Fitting a nanobody to an HD-GYP domain

The site on this target, an HD-GYP domain-containing protein from unclassified Armatimonadota, posed a mixed chemical problem. A tryptophan and several aliphatic side chains lay among acidic and basic residues, so a binder had to cover greasy surface while accommodating charges of both signs. Every structure and binding effect described here came from a computer prediction, with no laboratory test.

Target sequence: MGMERTDRGELQRAYQQTIDALVTAAGQRDRTAEGHSLRVTRYSMAIGRALELAVVDLTNLKYAAGLHDIGKVAISRKILNKLGKLTNEEFAIMKQHSTMAIRILEKVDGLRGAVPLIKHHHERFDGKGYPDALAGSAIPLGSRIIAVAEAFDILTSDVPWRDALDQKSALEEMGACAGTQFDPQLVAAFRTALDGGFVER

Starting nanobody sequence: QVQLVESGGGLVQAGGSLRLSCAASGFISGFADMAWYRQAPGKEREWVAAIVGFSGSLKYADSVKGRFTISRDNAKNTVYLQMNSLKPEDTAVYYCYVLGSIDYWGQGTQVTVSA

In silico complex, binder last:
Amino acid sequence: MGMERTDRGELQRAYQQTIDALVTAAGQRDRTAEGHSLRVTRYSMAIGRALELAVVDLTNLKYAAGLHDIGKVAISRKILNKLGKLTNEEFAIMKQHSTMAIRILEKVDGLRGAVPLIKHHHERFDGKGYPDALAGSAIPLGSRIIAVAEAFDILTSDVPWRDALDQKSALEEMGACAGTQFDPQLVAAFRTALDGGFVER
Amino acid sequence: QVQLVESGGGLVQAGGSLRLSCAASGFISGFADMAWYRQAPGKEREWVAAIVGFSGSLKYADSVKGRFTISRDNAKNTVYLQMNSLKPEDTAVYYCYVLGSIDYWGQGTQVTVSA
């Protein structure tokens, strides 16, 4: 028997609260970058809306963009801060970073559509990425969107050795990687969204 | 998946030299910055040298300018830090770092400079 309508509404709120907590935890992986996950989500959604994705696809994209680094929060801080050489077990855990994100999220049915997008957001358009070396349109569209959004945020954020690029310069550098690292259509769509003023930083 | 493995650390007298290596397994994006950080006991981790991925520009913290040189061998997928004129203040664990779609750190290699 399925749940009553009121029980389903309470379950949806519980899922949303769980998702919000996970997004917050993922954002705190970078001590200064609570805004990183939010900005990647905003950029991803701008691309998704420019492509006129269906509501279900936009929802999956929102969750995946917000949670794309969750596996790094669960493991990498402990391993990366360890003094000395990693054990073989710790090294195997590091190699499974994308798999760890899937393991964390598989327990939440409301995130099921987001899981493949998170799994593949490190694929490259030219097939040289991971975990499965998918190429071109074999990479889920949401994963290709997140890759563009994340790269833009990195290029437009300060790091200790260089200032953030302005938007034009960041898009020029990403354009040089269109067809290799990035889907060229998505770089173009993002440029159009930024030029139209549809994206908040 | 990208793994970074540092090597080349050790004990050296002040004024000496060491060359650190960071071997990367897997492909690193052409726009990814590559950097060395260090962490002395009781201090925060600090960047030391970096290669800006999109331009190839070499950047150095003021404390190491003129003494350290960062370089990259793309064929070997390896980043180097040549450290000359070492001082006791350079004593630290040195970490390799790749900024890009994936933030990875190596396990670190100890450099100890005796007076």

Residues are numbered sequentially along each chain, without an antibody numbering scheme. At the start, the binder surrounded target W161 with D33, A35, Y37, W47, A50, K59, Y97 and L99. Each step edited the best design so far, called the parent.

In the first step, F54Y+I102D produced a predicted gain in binding. In the binder's CDR2, Y54 kept the phenylalanine's contacts with target L155, R162, L165 and E173. In CDR3, I102 had rested against target H122 and Y130; D102 hydrogen-bonded to both and formed a salt bridge with K72, despite the nearby acidic D69. Those polar contacts offered a plausible explanation, although neither edit was tested alone. Both were carried forward.

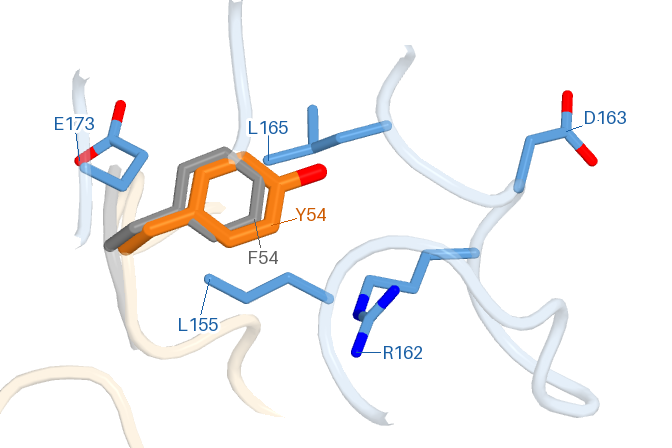
F54Y near target L155, R162, L165 and E173, with the old side chain gray, the new one orange and target residues blue. Only one of the repeated predictions is pictured each time, with dashes for its possible hydrogen bonds; the text counts only contacts that most of the models share.

L99F+D102Y left the modelled interaction about as strong as before. The pose shifted, and F99 in CDR3 exchanged target W161 for S157 while keeping I154 and V159. Y102 lay against target R29 and K72 without the aspartate's salt bridge or hydrogen bonds. New packing may have offset those losses. The parent stayed.

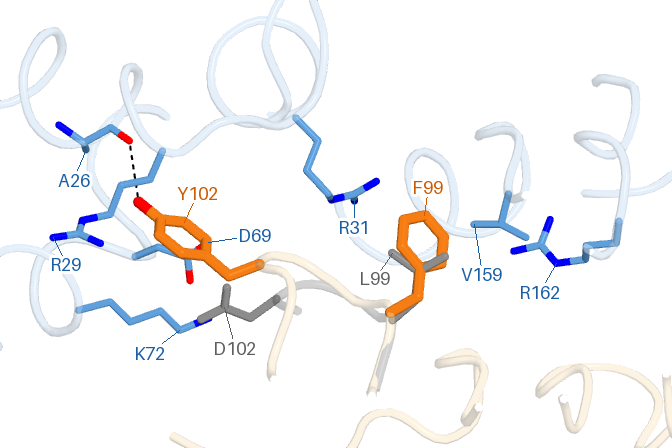
L99F+D102Y near target R29, K72 and V159, with the old binder laid onto the new pose.

L99P appeared detrimental to predicted binding and was dropped. Proline kept target W161 but lost I154 and V159, and the binder's D102 lost its salt bridge. Proline's short reach and constrained backbone may have cost more than new hydrogen bonds from binder S101 repaid.

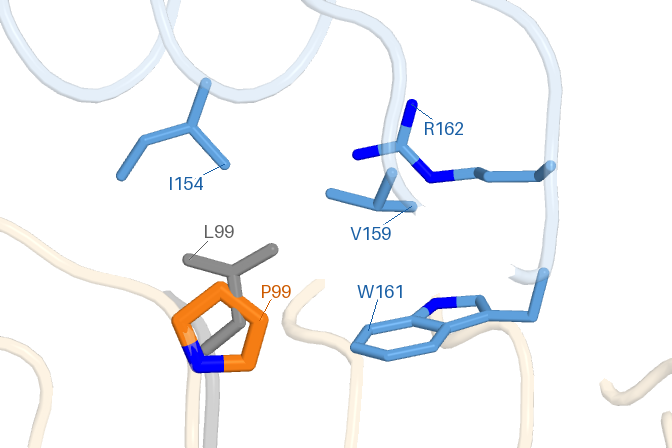
L99P near target I154, V159 and W161.

After D33Q, computed binding deteriorated sharply. In CDR1, D33 had hydrogen-bonded to target W161 and paired with the charge of R162. Neutral glutamine hydrogen-bonded to both, but the salt bridge vanished, the pose shifted, and binder Y54 left target L155, R162 and L165. Hydrogen bonding apparently could not replace the short, charged side chain, so D33 stayed.

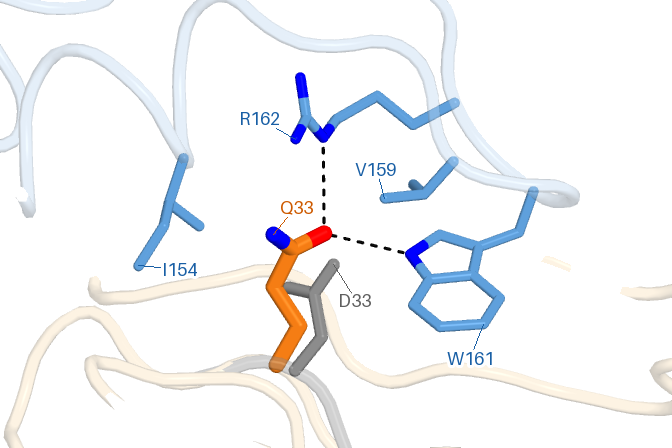
D33Q near target W161 and R162.

With S29N+G100D, predicted binding improved. The binder's S29 in CDR1 had hydrogen-bonded to target Q181, whereas the longer N29 bonded to R124 and rested against Q181. D100 in CDR3 only grazed the target, as glycine had, and binder L99 lost target V159. The asparagine's reach may have helped, but the edits were not separated. Both entered the parent.

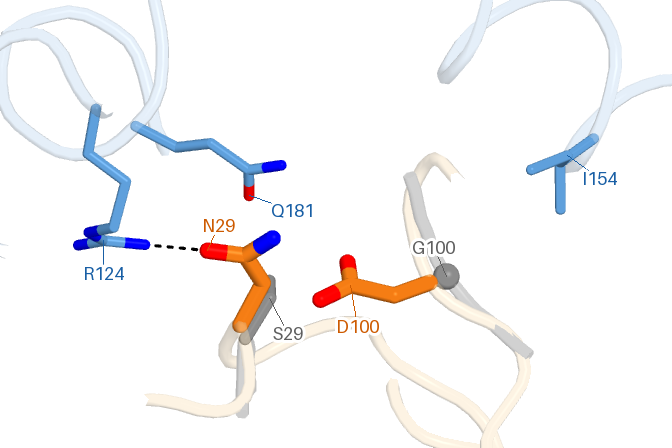
S29N+G100D near target R124, I154 and Q181.

Introduced into this parent, A50I produced a large predicted loss and was discarded. Isoleucine in CDR2 still touched target W161, as alanine had, but binder A35 and Y37 no longer did. The branched side chain probably crowded the space in which the tryptophan sat.

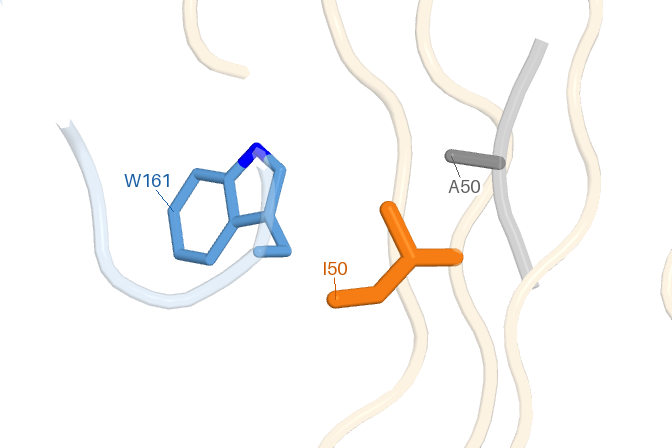
A50I beside target W161.

F27W+Y104G had little net effect on the modelled interaction. In CDR1, tryptophan lay against target R124 and K128 just as phenylalanine had. Glycine in CDR3 gave up the tyrosine's packing and hydrogen bond with target Y130, while smaller rearrangements added and removed contacts elsewhere. Neither edit was kept.

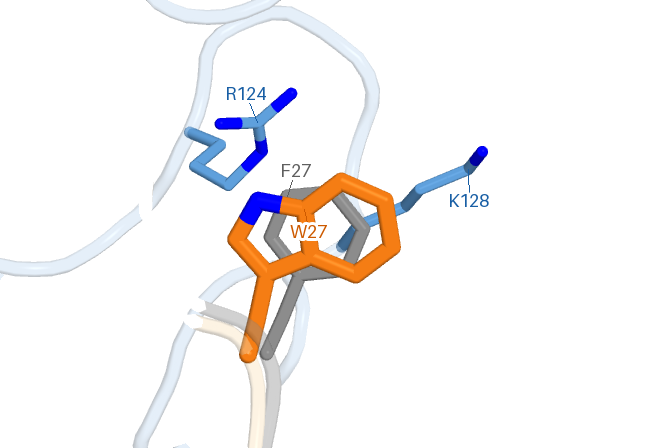
F27W near target R124 and K128.

A50F+L99M appeared severely detrimental in the prediction and was rejected. Binder A50 had touched target W161 and L99 had touched I154, but the variant could not be placed reliably enough to read new contacts. Crowding at position 50 would fit the isoleucine result, although methionine may have contributed.

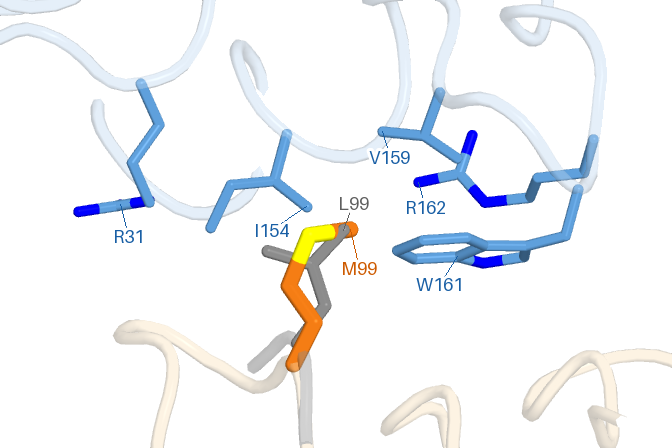
L99M near target I154, V159 and W161.

Predicted binding after F31L+D33T fell steeply, and the parent stood. The binder's F31 in CDR1 had covered target L155, C177, Q181 and F182, while D33 had engaged W161 and R162. The model found no trustworthy arrangement for the variant. Threonine could not supply the aspartate's charge, but this step alone could not apportion the loss.

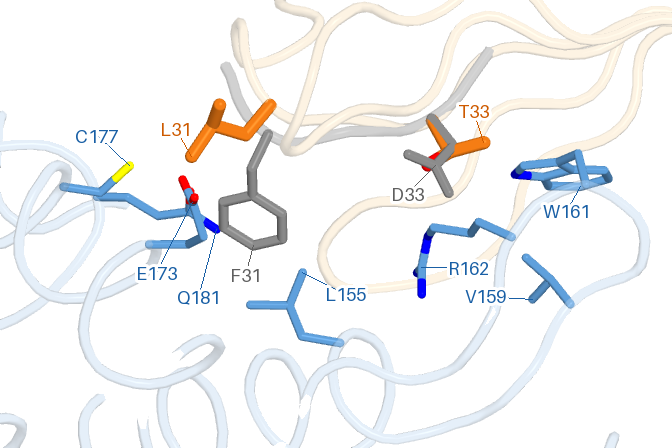
F31L+D33T laid onto the earlier design's pose, near target L155, W161, R162 and C177.

With F31L alone, computed binding improved, and the edit was carried forward. Leucine kept target C177 and F182, exchanging L155 and Q181 for E173 and M174. A smaller, flexible hydrophobe apparently fitted this patch better than the ring. The result also implicated D33T in the preceding loss.

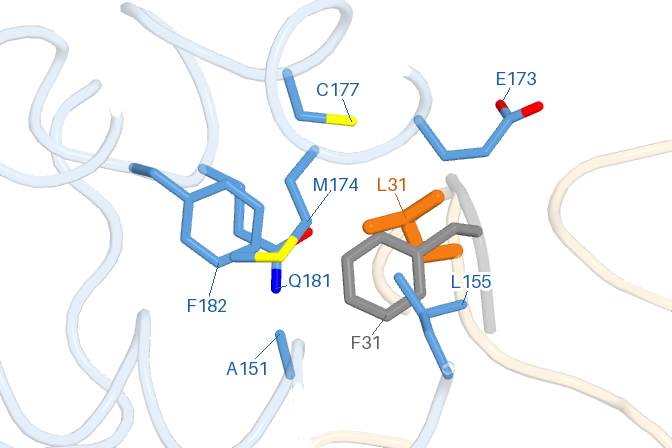
F31L near target L155, E173, M174, C177 and F182.

Y54F+D103V produced no net change in predicted binding and was not kept. F54 retained the tyrosine's contacts, suggesting that the hydroxyl mattered little. In CDR3, D103 had touched target R31 and held K72 through a salt bridge and a backbone hydrogen bond; valine merely brushed that region. The contacts did not explain why this cost so little.

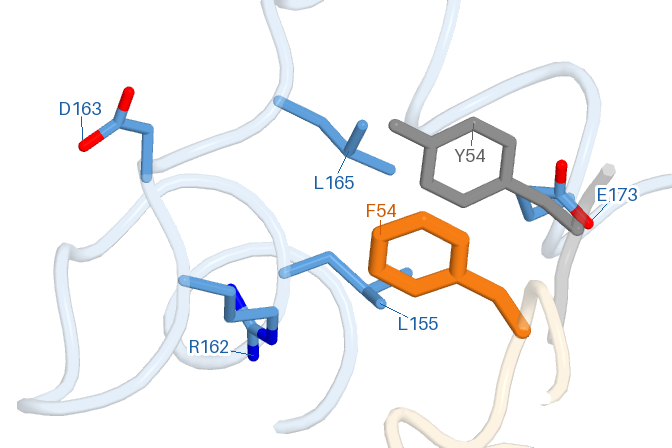
Y54F near target L155, R162, L165 and E173.

Y54K+S101K greatly weakened the modelled interaction. K54 traded the ring's broad packing for a salt bridge with target E173. In CDR3, S101 had contacted target R31, H122 and E150, but K101 moved to A151, C177 and F182 and also paired with E173. The pose shifted, and binder N29 lost its contacts. The new charge pairs apparently could not compensate, and the parent remained.

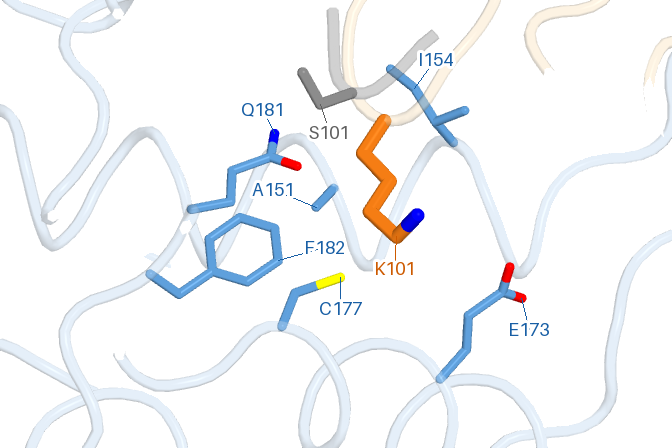
S101K near target A151, E173, C177 and F182, with the old binder laid onto the new pose.

L31G+Y54V appeared highly detrimental to computed binding and was set aside. Glycine made no lasting contact where leucine had packed, valine only skimmed target E173, and binder V52 lost target R162. Shrinking both side chains probably left too much hydrophobic surface uncovered, though their shares were unresolved.

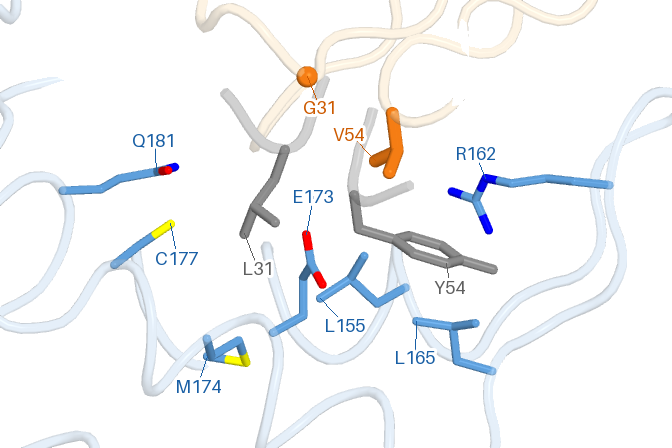
L31G+Y54V near target L155, L165, E173, M174 and C177.

Expected binding after L31W+D102Q deteriorated, so neither edit stayed. Tryptophan left the leucine's patch for target A151 and L155 and a hydrogen bond to Q181. Q102 hydrogen-bonded to target H122 and Y130 but lacked the salt bridge to K72. Either the extra bulk or the missing charge could have been responsible.

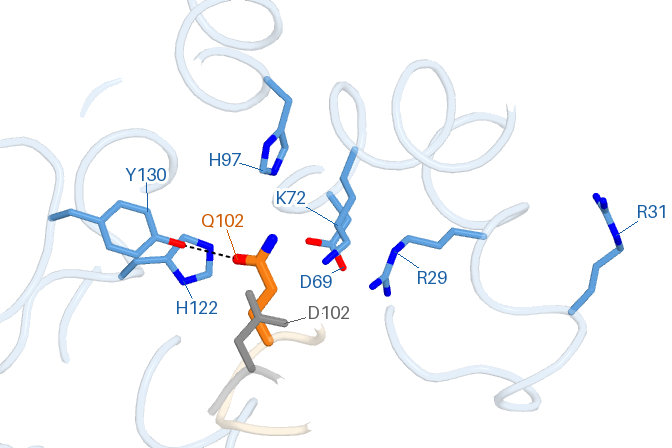
D102Q near target D69, K72, H122 and Y130.

With D103S, predicted binding held steady, and the parent was retained. Serine made only glancing contact with target R31 and K72, losing the aspartate's salt bridge and backbone hydrogen bond. This isolated edit suggested that those bonds added little, perhaps because water competed for them.

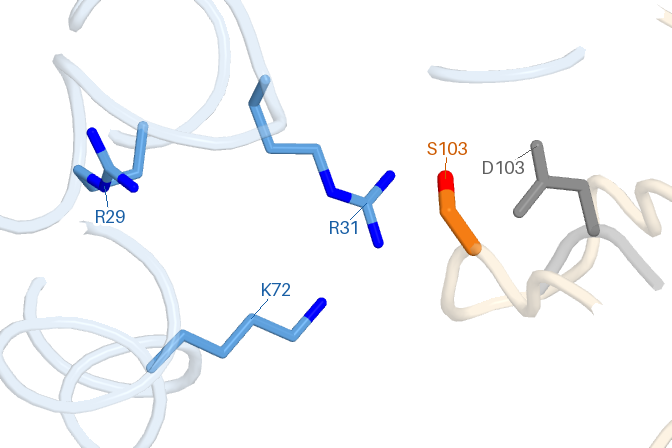
D103S near target R31 and K72.

D103E+Y104M produced no appreciable change in modelled binding and was not adopted. Glutamate kept the backbone hydrogen bond to target K72 without the salt bridge, while methionine lost the tyrosine's bond to target Y130. This end of CDR3 again seemed tolerant.

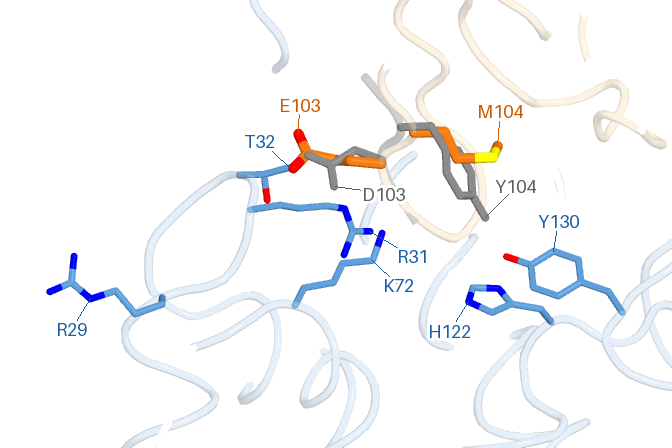
D103E+Y104M near target R31, K72 and Y130.

V52E+D102R drastically weakened the predicted interaction and was discarded. The binder's V52 in CDR2 had packed against target R162, and D102 had paired with K72; the variant had no dependable placement. Arginine may have been repelled by K72, or glutamate may have fitted poorly in the valine's space, but the effects could not be separated.

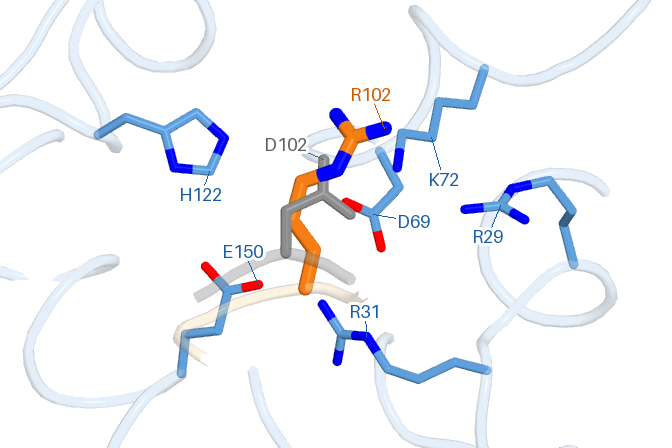
D102R laid onto the earlier design's pose, near target D69, K72 and H122.

The best design overall carried S29N+F31L+F54Y+G100D+I102D. It was predicted to bind far better than the starting nanobody, with a confidently modelled interface.

Final nanobody sequence: QVQLVESGGGLVQAGGSLRLSCAASGFINGLADMAWYRQAPGKEREWVAAIVGYSGSLKYADSVKGRFTISRDNAKNTVYLQMNSLKPEDTAVYYCYVLDSDDYWGQGTQVTVSA

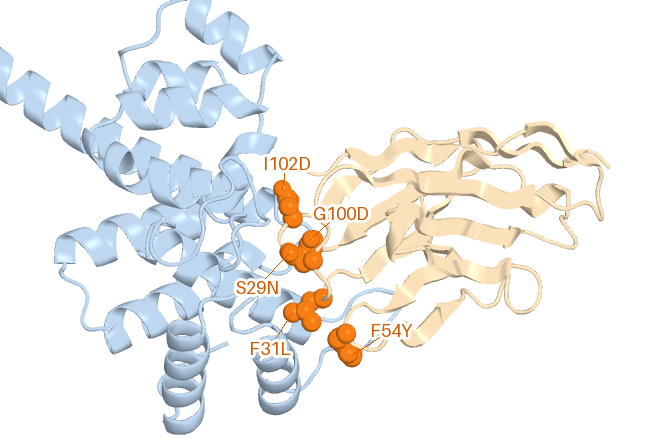
The whole final complex, with the target pale blue, the binder pale orange and side chains that differ from the start as orange spheres.

The predictions favored a close fit around target W161 and R162, with a small alanine at binder position 50 and a charged aspartate at 33, flanked by the unchanged Y37 and W47. They favored leucine at binder 31 against target M174, C177 and F182, an aromatic ring at 54 across target L155, R162 and L165, and leucine over proline at 99 beside target I154. Binder N29 near target R124 and D102 near target K72 suited their polar surroundings, although each arrived with another edit and tyrosine at 102 was tolerated alongside L99F. Binder positions 103 and 104 allowed considerable freedom. The changes to avoid, on these predictions, were enlarging position 50, replacing D33, shrinking 31 and 54 together, and adding charges as in Y54K+S101K or V52E+D102R.